Side-chain swaps in a minibinder against a Shigella leucine-rich repeat protein

The starting design is a 74-residue minibinder that lies with one strand along an edge of its target, a leucine-rich repeat domain-containing protein from Shigella.

Target sequence: MLPINNNFSLSQNSFYNTISGTYADYFSAWDKWEKQALPGEERDEAVSRLKECLINNSDELRLDRLNLSSLPDNLPAQITLLNVSYNQLTNLP

Starting design: PRKIKIALKKGDDDDDDDDDIILLLPIDLGDNPIIIIISNYTKDEIKQTLKDNGVTNYTLTYKDDQTYIKIYED

The two are predicted to dock like this:
């Protein structure tokens, strides 16, 4: 199963290789979105939550209170609840 | 699979075509309804946005300055 140890970076790579493909596409898109962050946006925290939501197959995704100006194009498909309150969302094509 | 677009309408901006801001949610509404929690929009703005996007089967609940939009499959 997935190793849990003090070598977190190695554990994440091994986990990615086990469930690669679709997850790699999501993670790549989210990392690109993170690099486009405006001053004050906490996109690094948002990406951490997105990755954990996808890896844990969570049904809830909370991205509230992160000063986000947009959402990434790809969200985990299994969620049934999305909280984006208290942000500055405008999402133009 | 289908995606829900949620257009976030600016307040009293009277320009005809440029007033709508569309929040694209690439979420498939398979077997379950989805709940979207958002703030800083009035009840009327949210209802108009849902109507404009063809979403008719929904409920709205308001709590702590947040609107809970529960969208059901038609």
């Amino acid at each position: 199963m997935l190793p849990i140890n003090n070598n977190f970076s190695l554990s994440q790579n091994s986990f990615y290789n086990t469930i690669s493909g679709t997850y790699a596409d999501y993670f790549s898109a989210w990392d690109k979105w993170e690099k486009q962050a405006l001053p004050g946006e906490e996109r690094d925290e948002a990406v951490s939550r997105l990755k954990e939501c996808l890896i844990n197959n969570s049904d809830e995704l909370r991205l509230d209170r992160l000063n986000l100006s947009s959402l990434p194009d790809n969200l985990p498909a299994q969620i049934t609840l999305l909280n984006v309150s208290y942000n500055q969302l405008t999402n133009l094509p | 699979p289908r995606k829900i677009k949620i257009a976030l309408k600016k307040g009293d901006d009277d320009d005809d075509d440029d007033d709508d801001i569309i929040l694209l949610l690439p979420i498939d509404l398979g077997d379950n309804p989805i709940i979207i929690i958002i703030s800083n929009y009035t009840k009327d703005e949210i209802k108009q946005t849902l109507k404009d996007n063809g979403v008719t089967n929904y409920t709205l609940t308001y709590k702590d300055d947040q609107t809970y939009i529960k969208i059901y499959e038609d």

Binder strand 3 pairs with the target through backbone hydrogen bonds, from I35 to target T80 and L82, and from I37 to target L82, V84 and S85. On strand 2, L23, L25 and P26 cover a leucine-rich patch that includes target L71, L75 and L82, while S39 and Q66 meet target S85 and Y86. All structures and binding outcomes here are computed, and none is measured.

Each mutant is built on, and compared with, the best design so far, called the reference. Residues belong to the binder unless marked as the target's.

Mutant 1. For I21G with I35T, predicted binding improves. Loop residue 21 gives up target T90 and N91 and only grazes L92. T35 keeps the strand-pairing hydrogen bonds but loses contact with target L81, while D28, I34 and D65 pick up target A77, I79 and Y86, respectively. Smaller side chains may let the binder settle differently, though neither swap is isolated. This becomes the reference.

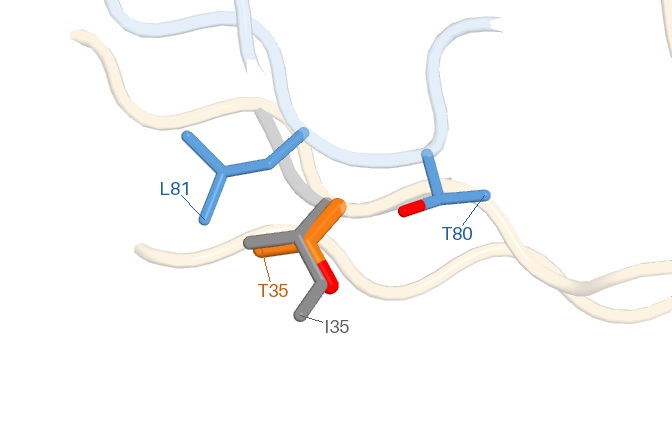
I35T beside target T80 and L81, with the old side chain gray, the new one orange and target residues blue. These views use one predicted model apiece and draw its polar contacts as dashes; the text counts only contacts that most of the models share.

Mutant 2. Modeled here are I34V and T35V, which appear to impair binding. The shorter V34 loses target I79 and hardly reaches T80. V35 regains target L81, but the pose shifts, parting L23 from target L89 and P26 from target L75. The longer isoleucine may help hold this end of strand 3 in place. The reference stays.

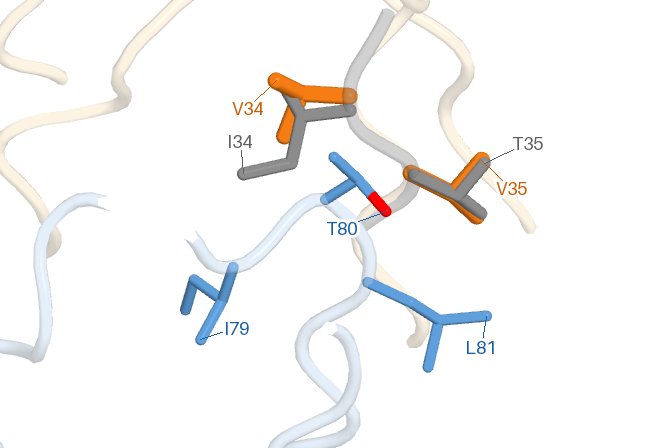
T35V and I34V near target I79, T80 and L81.

Mutant 3. G21E with I38S brings a large predicted loss. No reliable complex emerges, so the new contacts cannot be read. I38 lies against target V84 in the reference, and serine is smaller, polar and less suited to a strand. Glutamate adds charge and restricts the loop near target L92. Either could be responsible, and both are dropped.

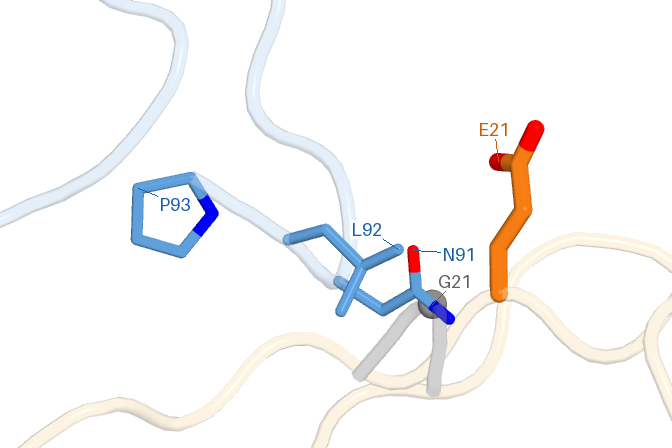
G21E with target N91, L92 and P93.

Mutant 4. With L25I and I36A, binding is expected to deteriorate sharply. Again the binder finds no dependable placement. In the reference, L25 only brushes target L71 and L82, and I36 brushes L82. Such light contacts do not explain the result, though these side chains may support the binder's own sheet. Neither swap is kept.

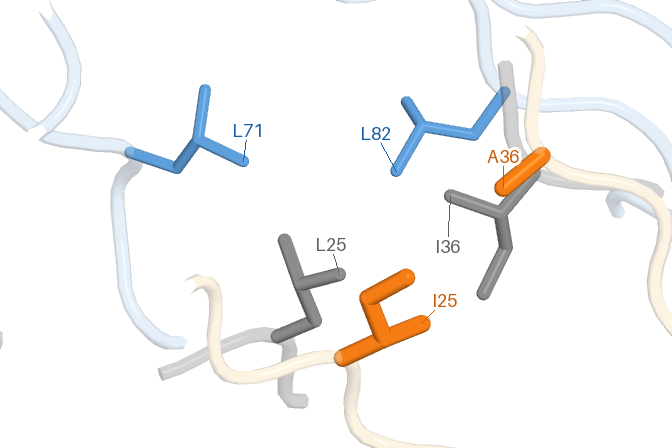
L25I and I36A near target L71 and L82.

Mutant 5. The model favors D28P with I38V for binding. P28, on strand 2, keeps target A77 and adds I79, plausibly because a nonpolar ring suits these residues better than a carboxylate. V38 has only light contact with target V84 and S85 and loses the backbone hydrogen bond to S85. The contacts point toward the proline without isolating it. Both swaps carry forward.

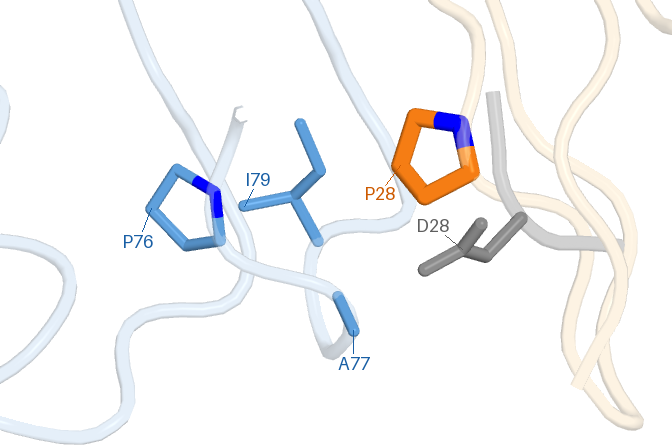
D28P beside target P76, A77 and I79.

Mutant 6. The pair Q66E and E73P gives a predicted gain. On strand 5, E66 stays against target Y86 but lacks glutamine's hydrogen bond to target S85, and I37 loses a backbone bond to that serine. Loop position 73 has no lasting target contact before or after. The contacts do not account for the gain, which becomes part of the reference along with both swaps.

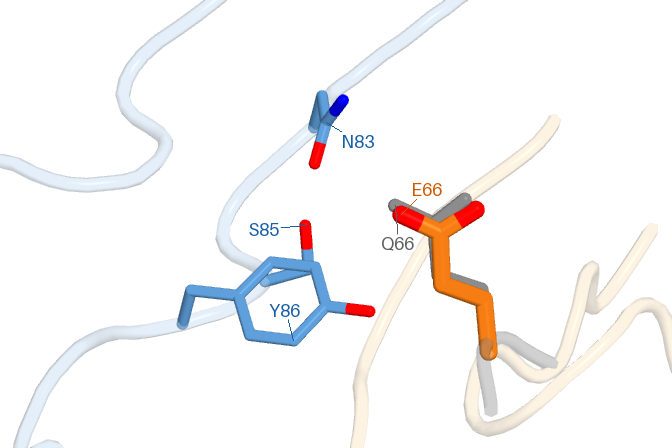
Q66E with target N83, S85 and Y86.

Mutant 7. For P33S with V38E, predicted binding declines. Both positions keep their faint contacts, 33 with target T80 and 38 with target V84 and S85. Elsewhere, S39 eases off target Y86, D65 loses its hydrogen bond to it, and K3 loses one to target N74. A charge beside target V84 may unsettle the strand pairing. The reference stands.

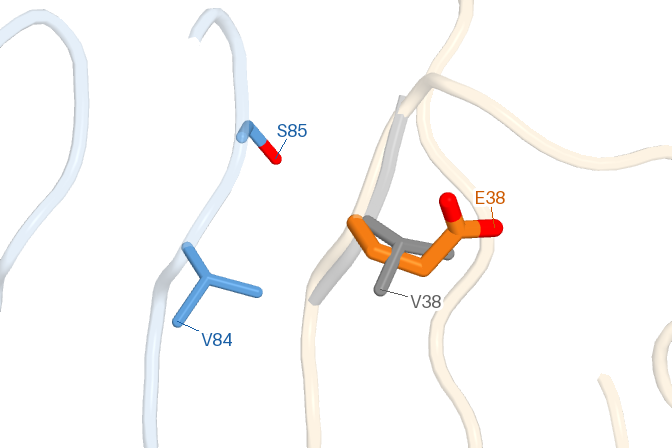
V38E beside target V84 and S85.

Mutant 8. Next come K10S and E66W, which weaken modeled binding. Loop residue 10 trades target T90 for L89. W66 lies against target S85 and Y86 and hydrogen-bonds to both, so the interface looks richer despite the outcome. The contacts leave the loss unexplained, and both swaps are discarded.

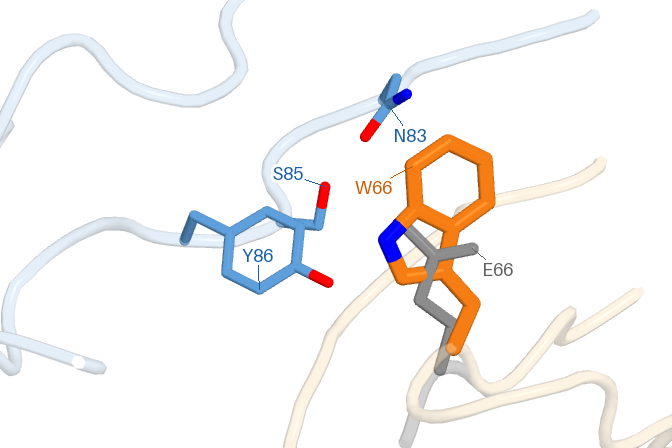
E66W with target N83, S85 and Y86.

Mutant 9. L23F with T49S yields a gain in predicted binding. Where L23 rests on target L89, F23 spreads across target S69, S70, L71, V84 and Q88, and Y41 gains a hydrogen bond to target Q88. Position 49, in the helix, stays clear of the target. The likely cause is the aromatic ring filling a broad site between the target's loops and strand. This is the new reference.

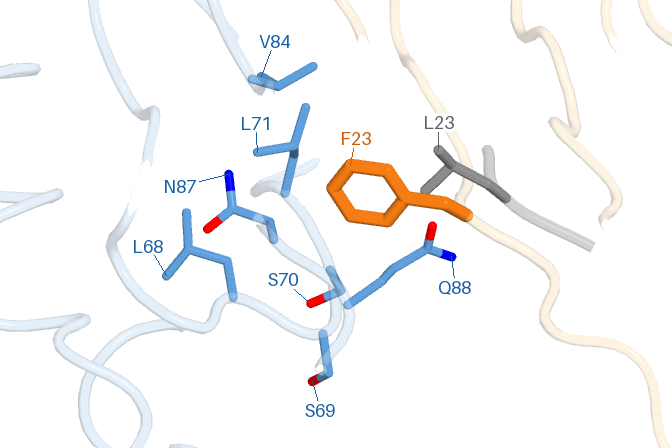
L23F among target S69, S70, L71, V84 and Q88.

Mutant 10. For P1Q with I22V, binding is predicted to stay about the same. The N-terminal residue makes no lasting contact in either form. On strand 2, V22 loses isoleucine's glancing contact with target Q88, and the bond from Y41 to target Q88 disappears, at no evident cost. The reference is retained.

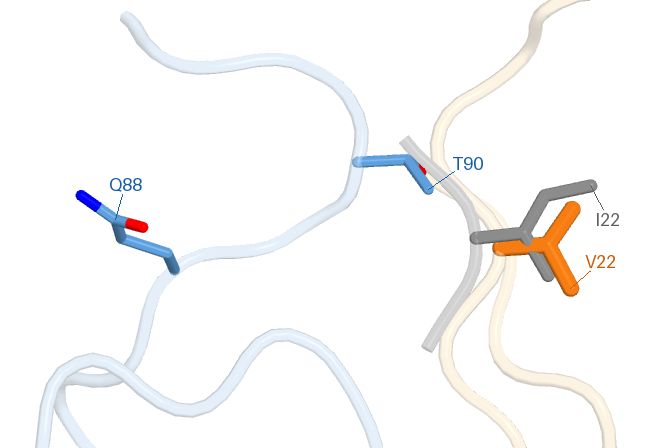
I22V near target Q88 and T90.

Mutant 11. Modeling I22V with D74N leaves binding essentially unaffected. V22 now grazes target L89, the C-terminal residue stays off the target, and Y41 again loses its bond. Valine at 22 thus looks neutral alongside either partner swap. Nothing is carried forward.

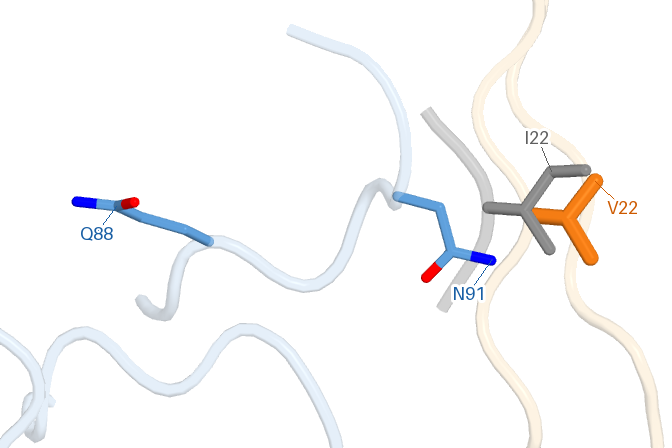
I22V near target Q88 and N91.

Mutant 12. D14K with D20E makes no real predicted difference. Both sit in the acidic loop with no persistent target contact, which probably explains why even a charge reversal is tolerated. The Y41 bond is absent here too, and the reference holds.

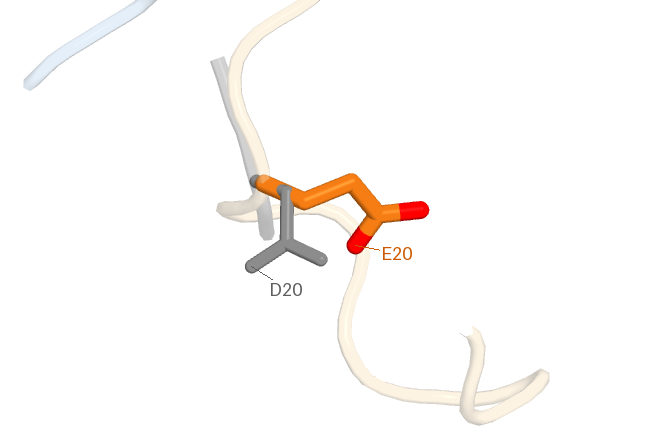
D20E, with no target residue close enough to be drawn.

Mutant 13. With K5R and P33W, expected binding is little changed. On strand 1, R5 turns a faint contact with target D73 into a salt bridge, while W33, like proline, only skims target T80. F23 adds target L89 and Y41 loses its bond. A surface salt bridge competes with water, which may limit its value. Neither swap is adopted.

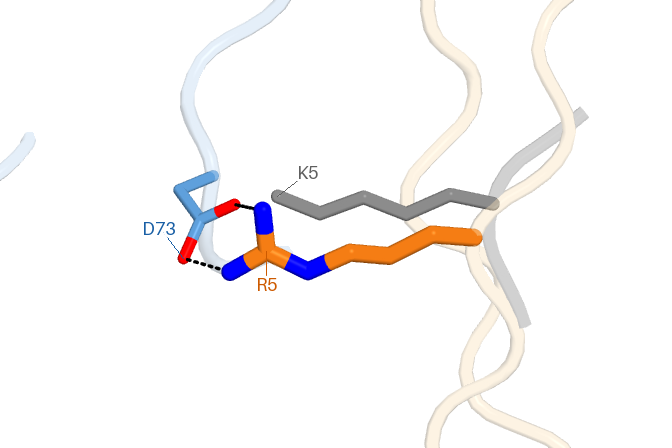
K5R with target D73.

Mutant 14. In the model, K10L with I22M impairs binding. L10 brushes target S69 and L89, where lysine has no steady partner, and M22 exchanges a light touch on target Q88 for one on S69. The Y41 bond goes, as it does in neutral mutants, so the contacts offer no clear cause. The reference is unchanged.

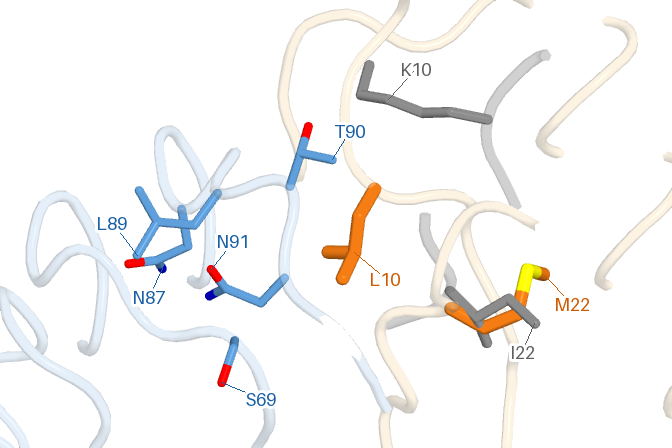
K10L and I22M near target S69, N87 and L89, with the old binder laid onto the new pose.

Mutant 15. K5V with Y41F leaves predicted binding roughly level. V5 no longer reaches target D73. F41 lacks the hydroxyl to bond with target Q88 and leans on target L89 instead. Neither position seems to need a polar side chain, but the reference stays.

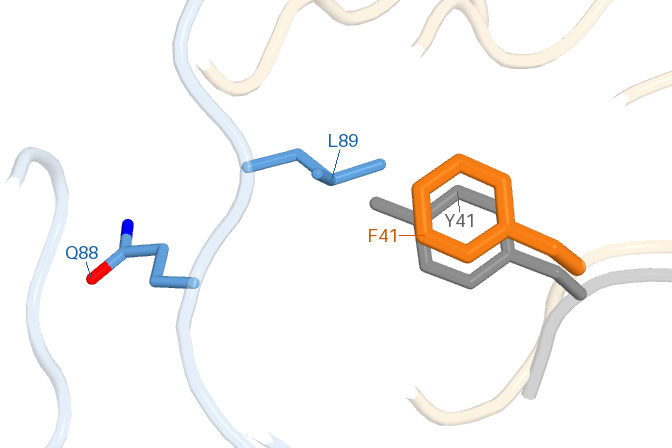
Y41F beside target Q88 and L89.

Mutant 16. For F23Y with P26A, modeled binding deteriorates. Y23 keeps target S70, L71 and V84 and adds L89, but leaves S69 and Q88. A26 retains target D73 while losing proline's contacts with L71 and L75. L25 moves against target L71, apparently without making up for the thinner cover on these leucines. Both swaps are dropped.

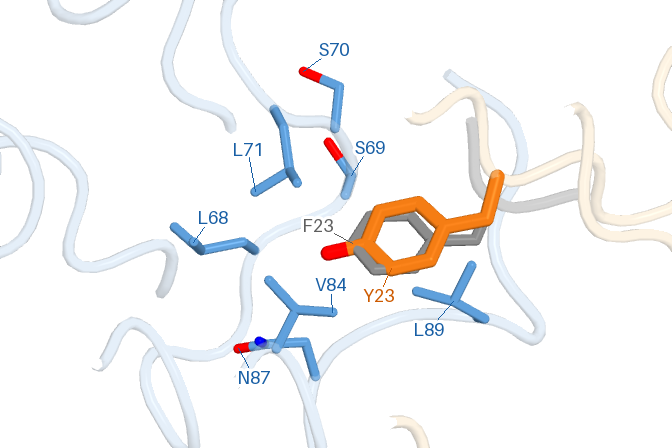
F23Y among target S70, L71, V84 and L89.

Mutant 17. Modeled together, K3Q and D65S have little effect on binding. On strand 1, Q3 preserves lysine's hydrogen bond to the backbone of target D73, suggesting that a neutral donor suffices. S65 loses aspartate's hydrogen bond and close contact with target Y86, which seem dispensable here. The reference remains.

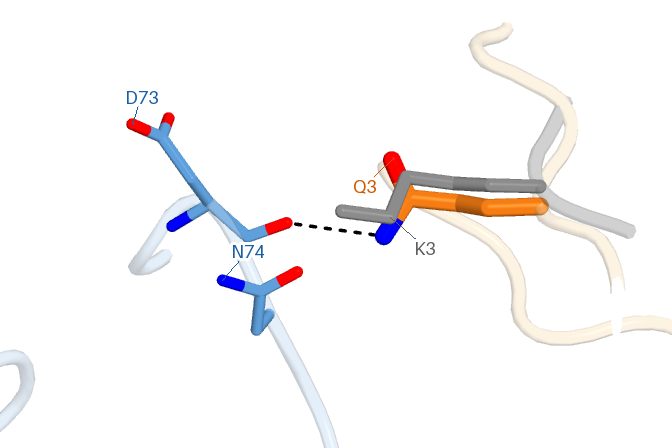
K3Q near target D73 and N74.

Mutant 18. F23Y with P26N results in a predicted loss. Y23 now rests only on target V84 and L89. N26 hydrogen-bonds to target D73 but abandons L71 and L75, and I36 parts from target L82. Polar groups seem a poor exchange for nonpolar cover here, although tyrosine is never tested with P26 intact. The swaps are not kept.

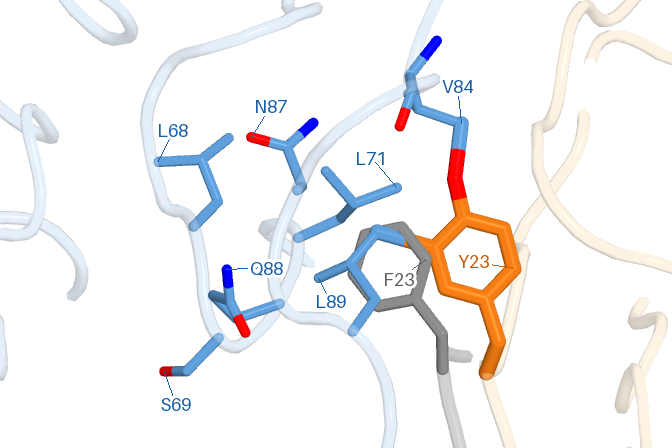
F23Y near target L71, V84 and L89.

Mutant 19. With I36M and E66N, binding is expected to weaken. M36 still lies against target L82, whereas the shorter N66 only skims target S85 and Y86. New contacts from F23 and Y41 to target L89, and from T35 to target L81, do not compensate. Less cover on target Y86, or losing a strand-favoring branched residue at 36, could be the cause. The reference stays.

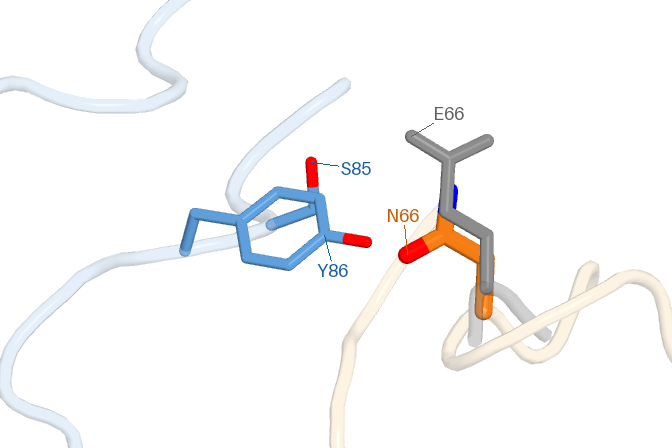
E66N beside target S85 and Y86.

The best design overall is mutant 9, which carries I21G, L23F, D28P, I35T, I38V, T49S, Q66E and E73P. Its interface is modeled with confidence, and its predicted binding is far better than that of the starting design.

Final design: PRKIKIALKKGDDDDDDDDDGIFLLPIPLGDNPITIIVSNYTKDEIKQSLKDNGVTNYTLTYKDDETYIKIYPD

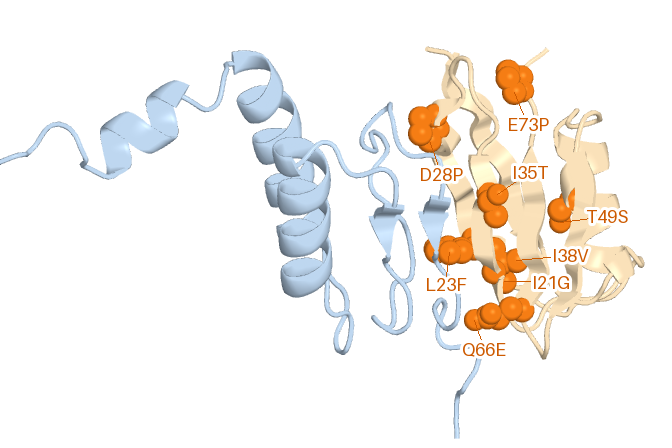
The whole final complex, with the target pale blue, the binder pale orange and side chains that differ from the start as orange spheres.

For this target, the predictions favor a paired strand flanked by nonpolar side chains. Binder positions 35 and 37 supply backbone hydrogen bonds along target T80 to S85. Around them, the preferred residues are isoleucine at 34 against target I79, isoleucine at 36 against target L82, and a branched nonpolar residue at 38. Strand 2 does best with phenylalanine at 23 over target L71 and V84, proline at 26 over target L71 and L75, and proline at 28 over target A77 and I79. S39 and E66 hold target Y86, while the polar contacts from 5, 41 and 65 appear optional.

The predictions disfavor shortening 34 or 36, placing serine or glutamate at 38, replacing F23 and P26 together, and putting tryptophan or asparagine at 66. They also give reason for caution about replacing K10, G21 or L25. Since every swap comes with a partner, these preferences are inferences, and an added hydrogen bond or salt bridge does not reliably improve predicted binding.